# Nanobody variants against a RidA family protein

The target is a RidA family protein, with this sequence: MRTIRTDRAPEAIGPYSQAIVAGNLVFTAGQIPLDPATGELVQGDVAAQTERVIENLRAILEAAGSSLTKVVKTTVFLADMNDFAAMNEVYARYFGDHRPARSTVQAARLPRDVRVEIEAVAVLD

The starting nanobody has this sequence: QLQLVESGGGLVQAGGSMRLSCAASRNIIYYYVGWHRQAPGKQRELVAKIGERKIYYADSVKGRFTISRDNTKNTVYLQMNSLKVEDTAVYYCAAFAPKGVPEYWGQGTQVTVSS

Folding the sequences together gives this model.
Amino acid sequence: MRTIRTDRAPEAIGPYSQAIVAGNLVFTAGQIPLDPATGELVQGDVAAQTERVIENLRAILEAAGSSLTKVVKTTVFLADMNDFAAMNEVYARYFGDHRPARSTVQAARLPRDVRVEIEAVAVLD
Amino acid sequence: QLQLVESGGGLVQAGGSMRLSCAASRNIIYYYVGWHRQAPGKQRELVAKIGERKIYYADSVKGRFTISRDNTKNTVYLQMNSLKVEDTAVYYCAAFAPKGVPEYWGQGTQVTVSS
Repeated sequence: MRTIRTDRAPEAIGPYSQAIVAGNLVFTAGQIPLDPATGELVQGDVAAQTERVIENLRAILEAAGSSLTKVVKTTVFLADMNDFAAMNEVYARYFGDHRPARSTVQAARLPRDVRVEIEAVAVLD
Repeated sequence: QLQLVESGGGLVQAGGSMRLSCAASRNIIYYYVGWHRQAPGKQRELVAKIGERKIYYADSVKGRFTISRDNTKNTVYLQMNSLKVEDTAVYYCAAFAPKGVPEYWGQGTQVTVSS
């Protein structure tokens, strides 16, 4: 089992890792729209937040030897399900061709009161 | 609840040094802890913060300020050297988990740099 750490994504501060590789699977921590260099929340609406989240996932997956195109499962957490269409437009730009399995749910509260959090499971190879 | 108490502020002449302390009421190992400042009439700005491995400094303070932490005392320090009049501000300690809620803030300590 291999722990993934990269400076290209927000630092994992706490009892968790950015991602874990187990066998041929990569499991990422849920990503929120933090700037990787500063650890500060990005400014903007749910679309801007979704873009930052997916770019953070991409950096982590690449550090593991995987990629966004090798994602097989996502879980999307929204602060408000009414943001689904705006989130989905951005999501489709990244995942529209290979279409991982997906769950989308509204959470009672997200870390840092963000609008969106996404976690991913990807394959190596 | 995490409480943060700043100390060490005051009046200092330009070119001088000052050390700020931020004492936390609980263990801070799972937080970014840092310093923000707000000069009169200006927005609050990040000065420095320290995580598990990363340290960040604003460009205006690089080379002059040093942040450090002592996890056994739950305390974060800001050593401020070569102080300038433009460093005059209220300095606030803040702590947050990158994936947590809420953010915690101290009450602020005044730093005044006189020419």

All structures and binding effects described here are predicted by computer, and none has been measured in a laboratory.

Trial 1. Histidine in place of Gly51, in the binder's CDR2 loop (numbering runs sequentially along each chain), is expected to reduce affinity. Neither the starting design nor this variant can be placed reliably on the target, so contacts cannot explain the difference. The starting design remains the parent, the best design so far and the basis for the next trial.

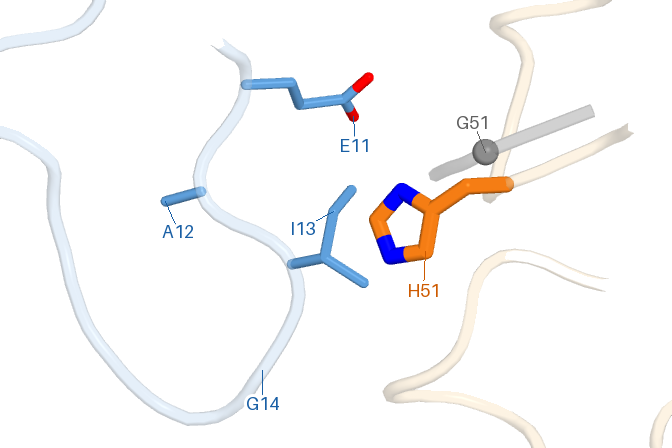
Histidine in place of Gly51 near target Glu11 and Ile13, with the old side chain gray, the new one orange and target residues blue. Throughout, dashed lines are the polar contacts of just the one model drawn; the text follows the consensus of the predictions, so the two can differ.

Trial 2. Glutamate in place of Lys99, in CDR3, is expected to enhance affinity. The binder now takes up a well-defined position, with Glu99 resting against target Tyr16. With no reliable starting structure for comparison, the chemical reason is unclear. This variant becomes the parent.

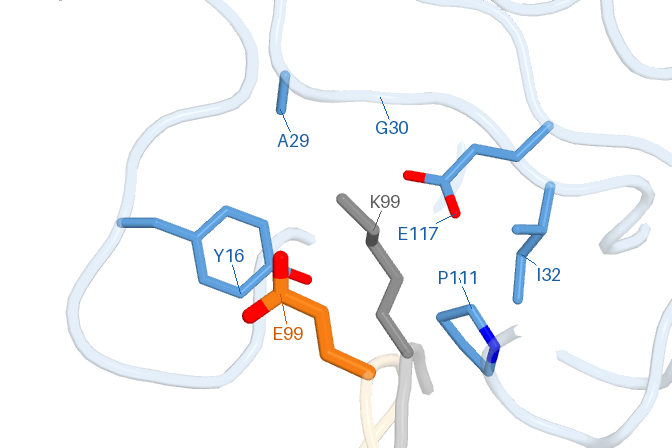
Glutamate in place of Lys99, with target Tyr16, Ile32, Pro111 and Glu117.

Trial 3. With arginine in place of Glu52, in CDR2, affinity is expected to stay about the same. Both residues make a backbone hydrogen bond to target Glu11. Arginine removes the pairing of negative charges there and packs against target Glu11 and Ile13, yet brings no clear gain, perhaps because the backbone bond matters most. The parent keeps Glu52.

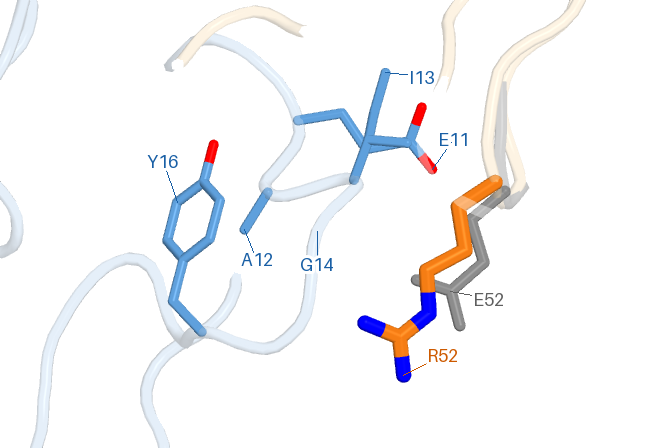
Arginine in place of Glu52, beside target Glu11, Ala12 and Ile13.

Trial 4. Tryptophan in place of Glu99 is expected to reduce affinity. Glutamate lies against target Tyr16, and an indole ring could in principle stack there, but the variant has no dependable binding position. The bulky, rigid ring may fit this spot poorly, and Glu99 stays.

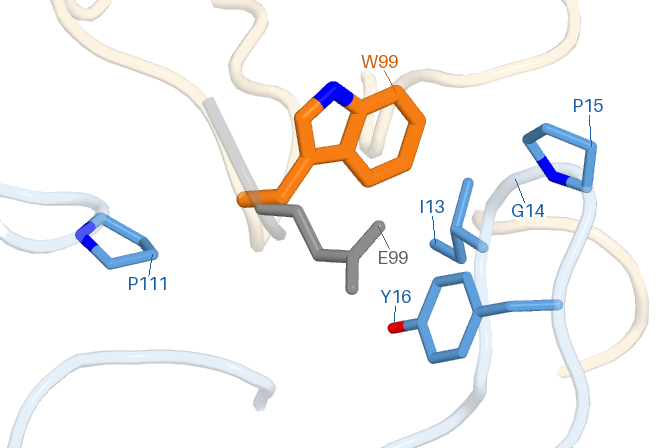
Tryptophan in place of Glu99, with target Pro15, Tyr16 and Pro111.

Trial 5. In CDR1, isoleucine in place of Tyr32 is expected to reduce affinity. The parent's tyrosine packs against target Ile13, and without it the arrangement of the complex becomes uncertain. Hydrophobic character alone seems insufficient, as isoleucine lacks both the reach and the hydroxyl group of tyrosine.

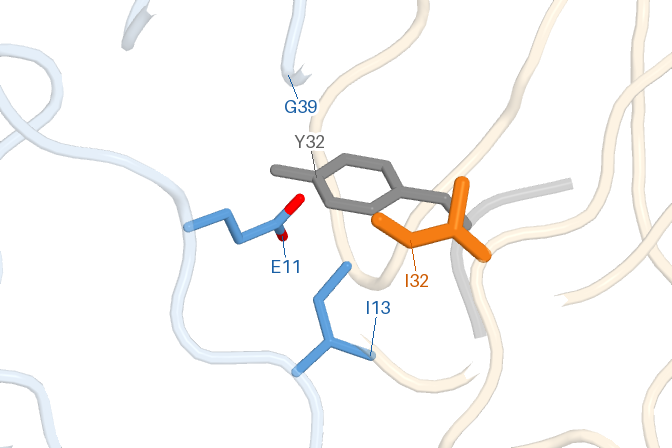
Isoleucine in place of Tyr32, near target Glu11, Ile13 and Gly39.

Trial 6. Tryptophan in place of Ala97, together with asparagine in place of Glu99, is expected to reduce affinity greatly. In the parent's CDR3, Ala97 just grazes target Arg112 and Glu99 meets target Tyr16. The variant cannot be positioned with confidence. Tryptophan may crowd the loop, but either replacement could be responsible, and neither is kept.

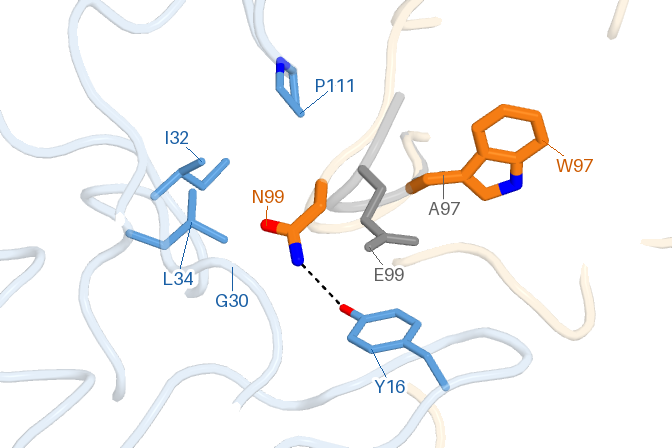
Tryptophan in place of Ala97 and asparagine in place of Glu99, with target Tyr16, Leu34 and Pro111.

Trial 7. Tyrosine in place of Lys49, in CDR2, is expected to reduce affinity sharply. Lysine forms a salt bridge with target Glu40 and a hydrogen bond to the backbone of target Thr38. A neutral ring cannot supply that charge pairing, which may be why the variant finds no settled position.

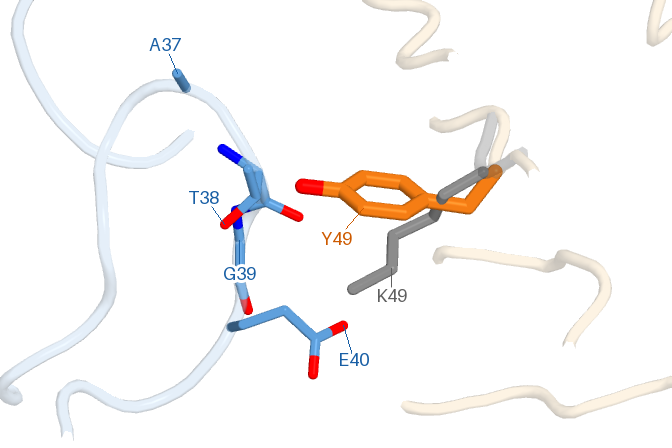
Tyrosine in place of Lys49, overlaid on the parent's pose near target Thr38, Gly39 and Glu40.

Trial 8. Glutamine in place of Gly51 is expected to reduce affinity by a wide margin. The glycine lightly brushes target Glu11 and Ile13, while the variant gives no trustworthy complex. Since histidine also fares poorly here, the position may have little room for a side chain, or may need glycine's backbone flexibility.

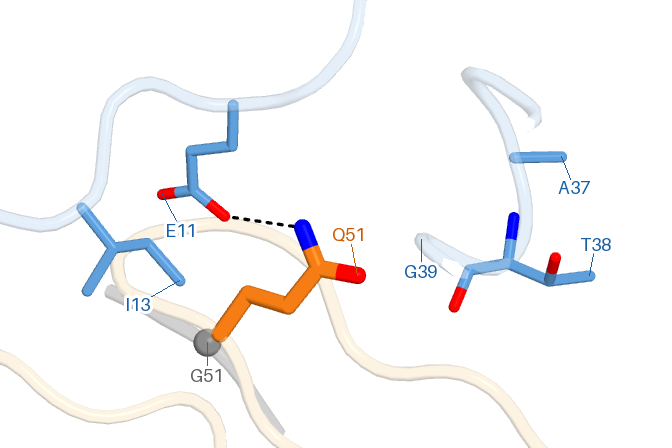
Glutamine in place of Gly51, with target Glu11, Ile13 and Thr38.

Trial 9. Putting tyrosine in place of Glu99 is expected to reduce affinity. The parent's contact with target Tyr16 gives way to an uncertain binding geometry. Taken with the tryptophan result, this suggests that an aromatic neighbor on the target is not reason enough to put a ring here.

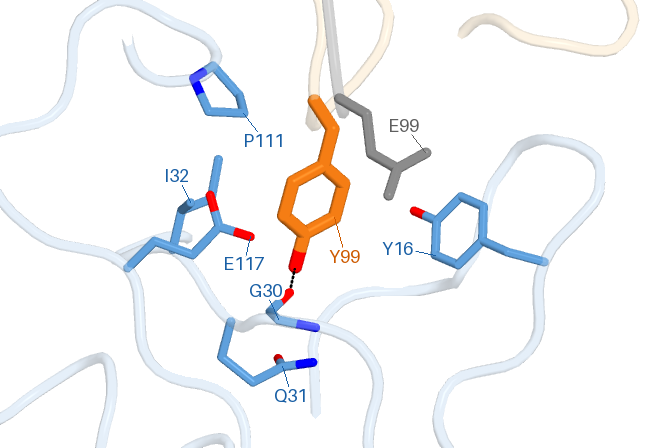
Tyrosine in place of Glu99, near target Tyr16, Ile32 and Glu117.

Trial 10. Farther along CDR3, tyrosine in place of Glu103 is expected to reduce affinity. Glutamate makes a salt bridge with target Arg112, and the variant has no clear placement. An aromatic ring can interact with arginine, but a negative charge appears to be the better partner at this position.

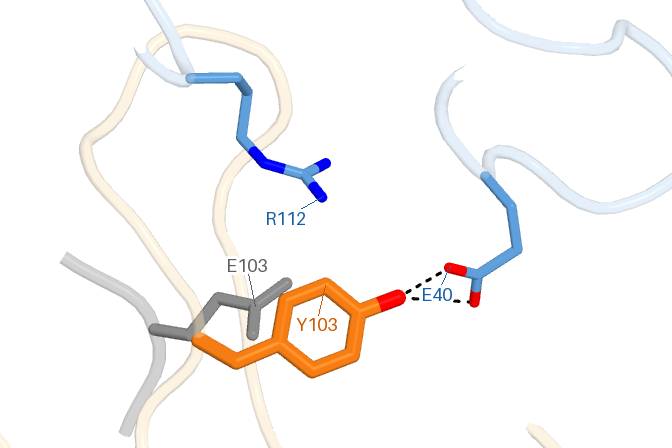
Tyrosine in place of Glu103, with target Glu40 and Arg112.

Trial 11. Leucine in place of Phe96, in CDR3, is expected to reduce affinity substantially. The phenylalanine ring lies against target Arg112. Branched leucine may fit that space awkwardly, though the modelled complex is too uncertain to show the cause. The parent is unchanged.

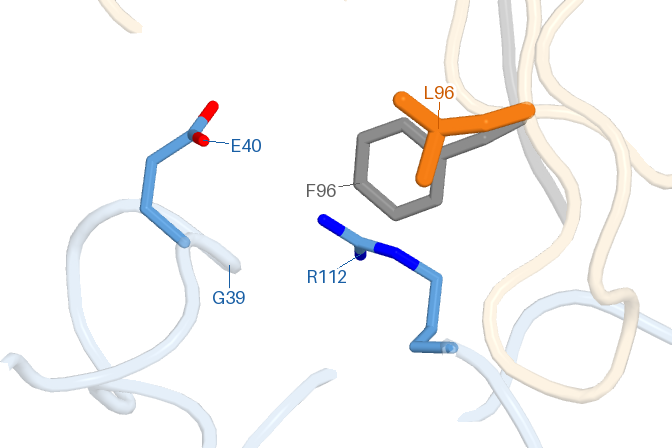
Leucine in place of Phe96, near target Gly39, Glu40 and Arg112.

Trial 12. Asparagine in place of Ala97 is expected to reduce affinity greatly. Alanine makes only glancing contact with target Arg112, which hardly explains why the variant loses its defined position. A small side chain may be needed here to preserve the shape of CDR3.

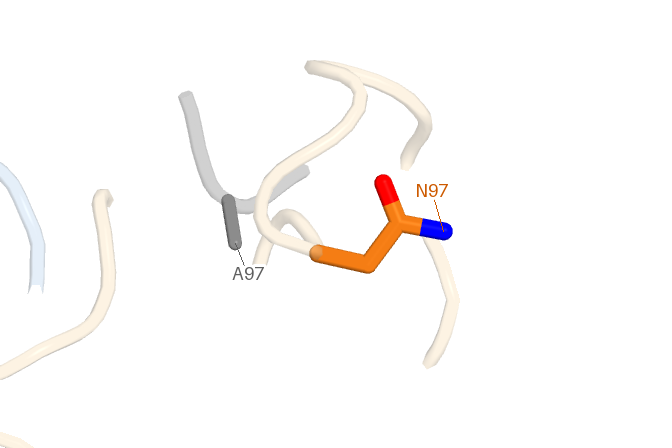
Asparagine in place of Ala97, with no target residue close enough to be drawn.

Trial 13. In CDR1, arginine in place of Tyr31 is expected to reduce affinity steeply. Tyrosine only skims target Ile13, and the variant cannot be placed reliably, so the contacts say little. The ring may support its own loop, or a charge may be unwelcome beside the hydrophobic isoleucine.

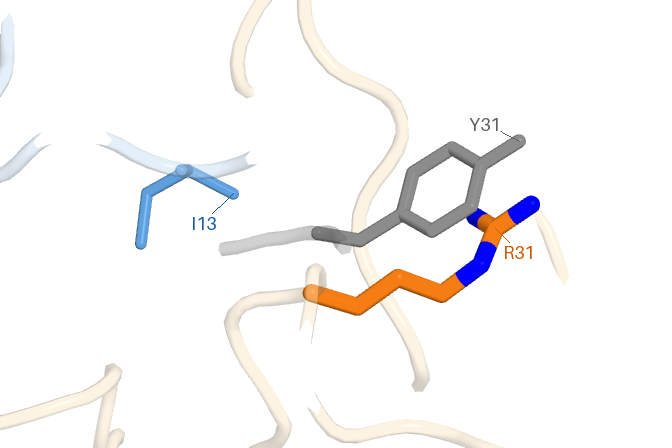
Arginine in place of Tyr31, beside target Ile13.

Trial 14. Aspartate in place of Tyr30, also in CDR1, is expected to enhance affinity. Tyrosine packs against target Gly14 and Pro15, whereas aspartate keeps only the Gly14 contact. The contacts alone do not account for the gain, though a short polar side chain may sit more easily against this target loop. Asp30 joins Glu99 in the new parent.

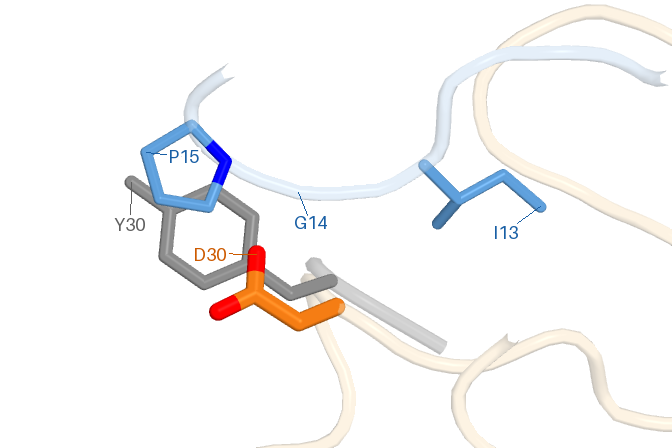
Aspartate in place of Tyr30, with target Ile13, Gly14 and Pro15.

Trial 15. Alanine in place of Phe96, combined with lysine in place of Glu99, is expected to enhance affinity greatly. Alanine gives up most of the ring's contact with target Arg112. Lysine packs against target Tyr16, Ile32 and Pro111, hydrogen bonds to the backbone of target Gly30 and forms a salt bridge with target Glu117. Such a site suits a long carbon chain ending in a positive charge. Elsewhere, binder Tyr32 trades its contacts with target Glu11 and Ile13 for a hydrogen bond to Arg112. Binder Lys49 gains a hydrogen bond to the backbone of target Gly39, binder Glu52 now meets target Ile13, and binder Arg53 loses a salt bridge with target Asp7. Since glutamate is preferred to lysine in trial 2, the value of Lys99 seems to depend on its surroundings, which now include Asp30 and Ala96. Neither replacement can be credited alone, and both pass into the new parent.

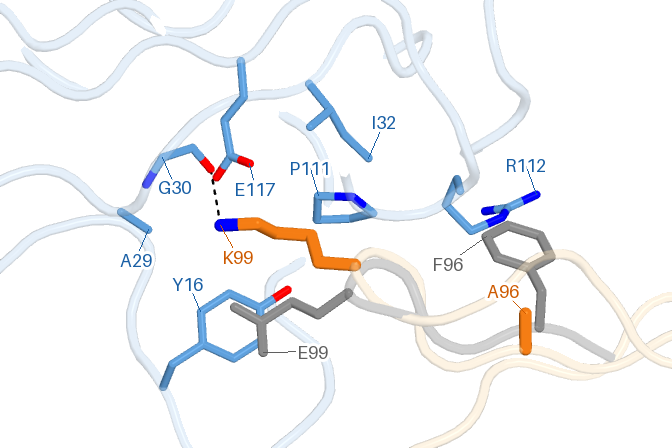
Alanine in place of Phe96 and lysine in place of Glu99, with target Tyr16, Gly30, Ile32, Pro111, Arg112 and Glu117.

Trial 16. Leucine in place of Glu52, along with tyrosine in place of Ala96, is expected to reduce affinity sharply. Leucine keeps the backbone hydrogen bond to target Glu11 and removes the charge repulsion, but loses contact with target Ile13. Tyrosine packs against target Arg112 and hydrogen bonds to target Glu40 and the Gly39 backbone. Meanwhile, binder Tyr32 and Pro102 lose their interactions with Arg112, Tyr32 packs against target Ile13 and Gly39 instead, and binder Lys49 loses its bond to Gly39. The new ring may displace more useful contacts, although the two replacements cannot be judged separately. Both are dropped.

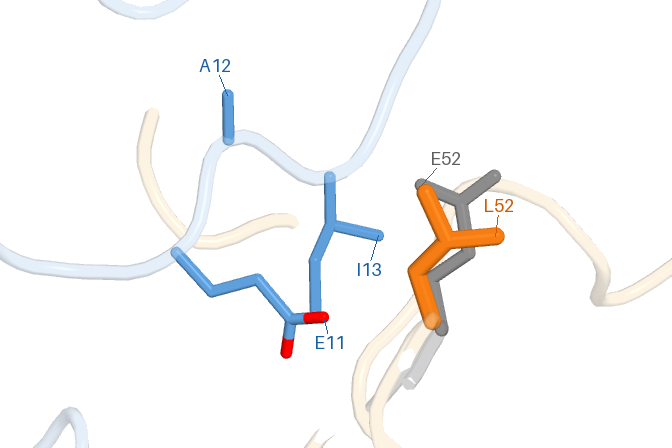
Leucine in place of Glu52, beside target Glu11, Ala12 and Ile13.

Trial 17. Glutamate in place of Val101, in CDR3, is expected to reduce affinity substantially. Valine makes faint contact with target Arg109 and Arg112, while glutamate packs against Arg112 and forms a salt bridge with it. However, binder Pro102 comes away from target Arg112 and Asp113, and binder Tyr32 takes over from Glu52 against target Ile13. The added charge pair may come at the cost of the loop's overall fit, and Val101 stays.

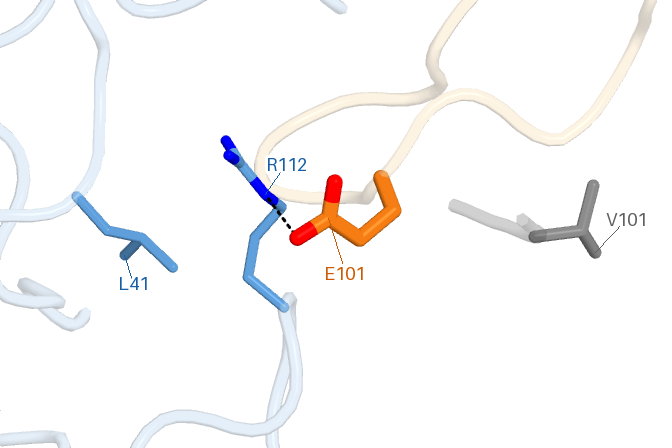
Glutamate in place of Val101 near target Leu41 and Arg112, with the parent overlaid on the variant's pose.

Trial 18. Asparagine in place of Gly100 is expected to reduce affinity by a large amount. This CDR3 glycine shares a backbone-to-backbone hydrogen bond with target Arg112, and the variant has no convincing bound position. Glycine may permit a turn or a close approach that a side chain obstructs.

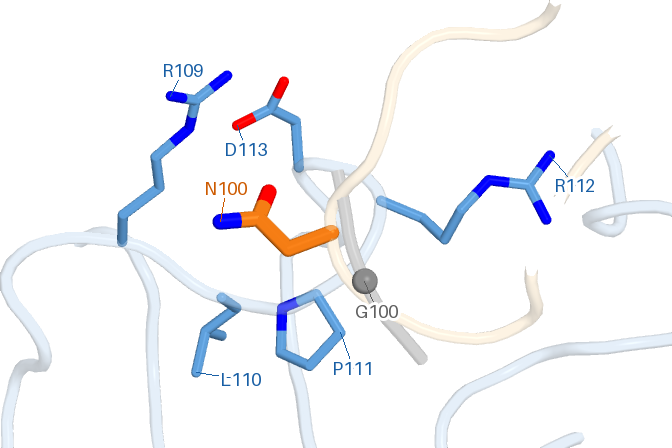
Asparagine in place of Gly100, with target Arg109, Pro111, Arg112 and Asp113.

Trial 19. Glutamine in place of Tyr32, paired with lysine in place of Glu52, is expected to reduce affinity greatly. In the parent, Tyr32 hydrogen bonds to target Arg112, and Glu52 contacts target Glu11 and Ile13. Lysine could complement the charge of Glu11, but the variant's placement is unreliable. Trials 3 and 5 hint that losing tyrosine is the costlier change, though this trial cannot establish that. Neither replacement is kept.

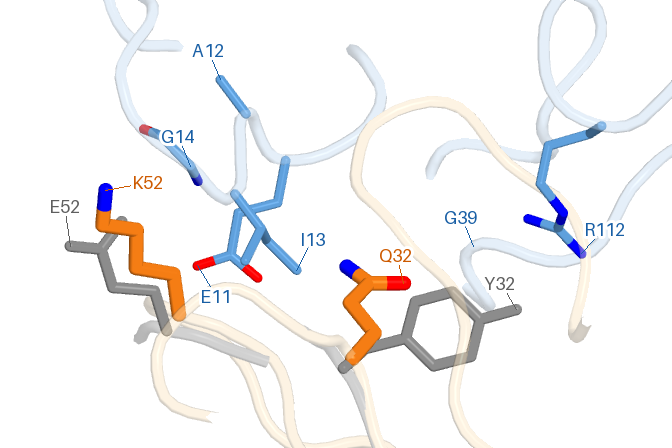
Glutamine in place of Tyr32 and lysine in place of Glu52, overlaid on the parent's pose near target Glu11, Ile13 and Arg112.

The best design overall is the one from trial 15: QLQLVESGGGLVQAGGSMRLSCAASRNIIDYYVGWHRQAPGKQRELVAKIGERKIYYADSVKGRFTISRDNTKNTVYLQMNSLKVEDTAVYYCAAAAPKGVPEYWGQGTQVTVSS

It differs from the start only by aspartate in place of Tyr30 and alanine in place of Phe96, since position 99 returns to lysine. Its predicted affinity is far higher, and its interface is modelled with confidence.

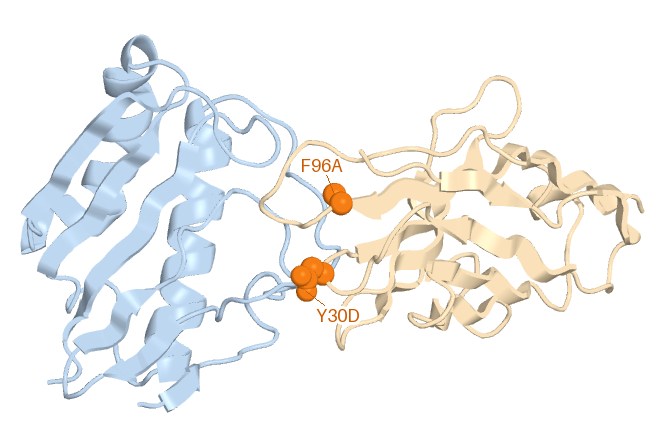
The final complex, with the target pale blue, the binder pale orange and side chains that differ from the start as orange spheres.

For this target, the predictions favor a binder that surrounds target Arg112 and reaches toward target Glu117. Arg112 receives a salt bridge from binder Glu103, a hydrogen bond from Tyr32, backbone hydrogen bonds from Pro98 and Gly100, and packing from Pro102. At binder position 99, the preference is for a long, positive lysine that passes target Tyr16, Ile32 and Pro111 to meet Glu117, at least when Asp30 and Ala96 accompany it.

In CDR2, the predictions favor a positive Lys49 facing target Glu40 and the backbone of Thr38 and Gly39. Binder positions 52 and 53 hold target Glu11 through backbone hydrogen bonds, with glutamate and arginine faring similarly at 52. Binder Lys54, Tyr56 and framework Leu46 add supporting contacts. In CDR1, a short aspartate is preferred at position 30, with tyrosines at 31 and 32.

The predictions argue against enlarging binder Gly51, Ala97 or Gly100, placing aromatic rings at 49, 99 or 103, putting leucine at 96, and introducing glutamate at 101. They also favor judging each replacement by the whole interface, because a new salt bridge or hydrogen bond can come with lost contacts nearby and much lower expected affinity.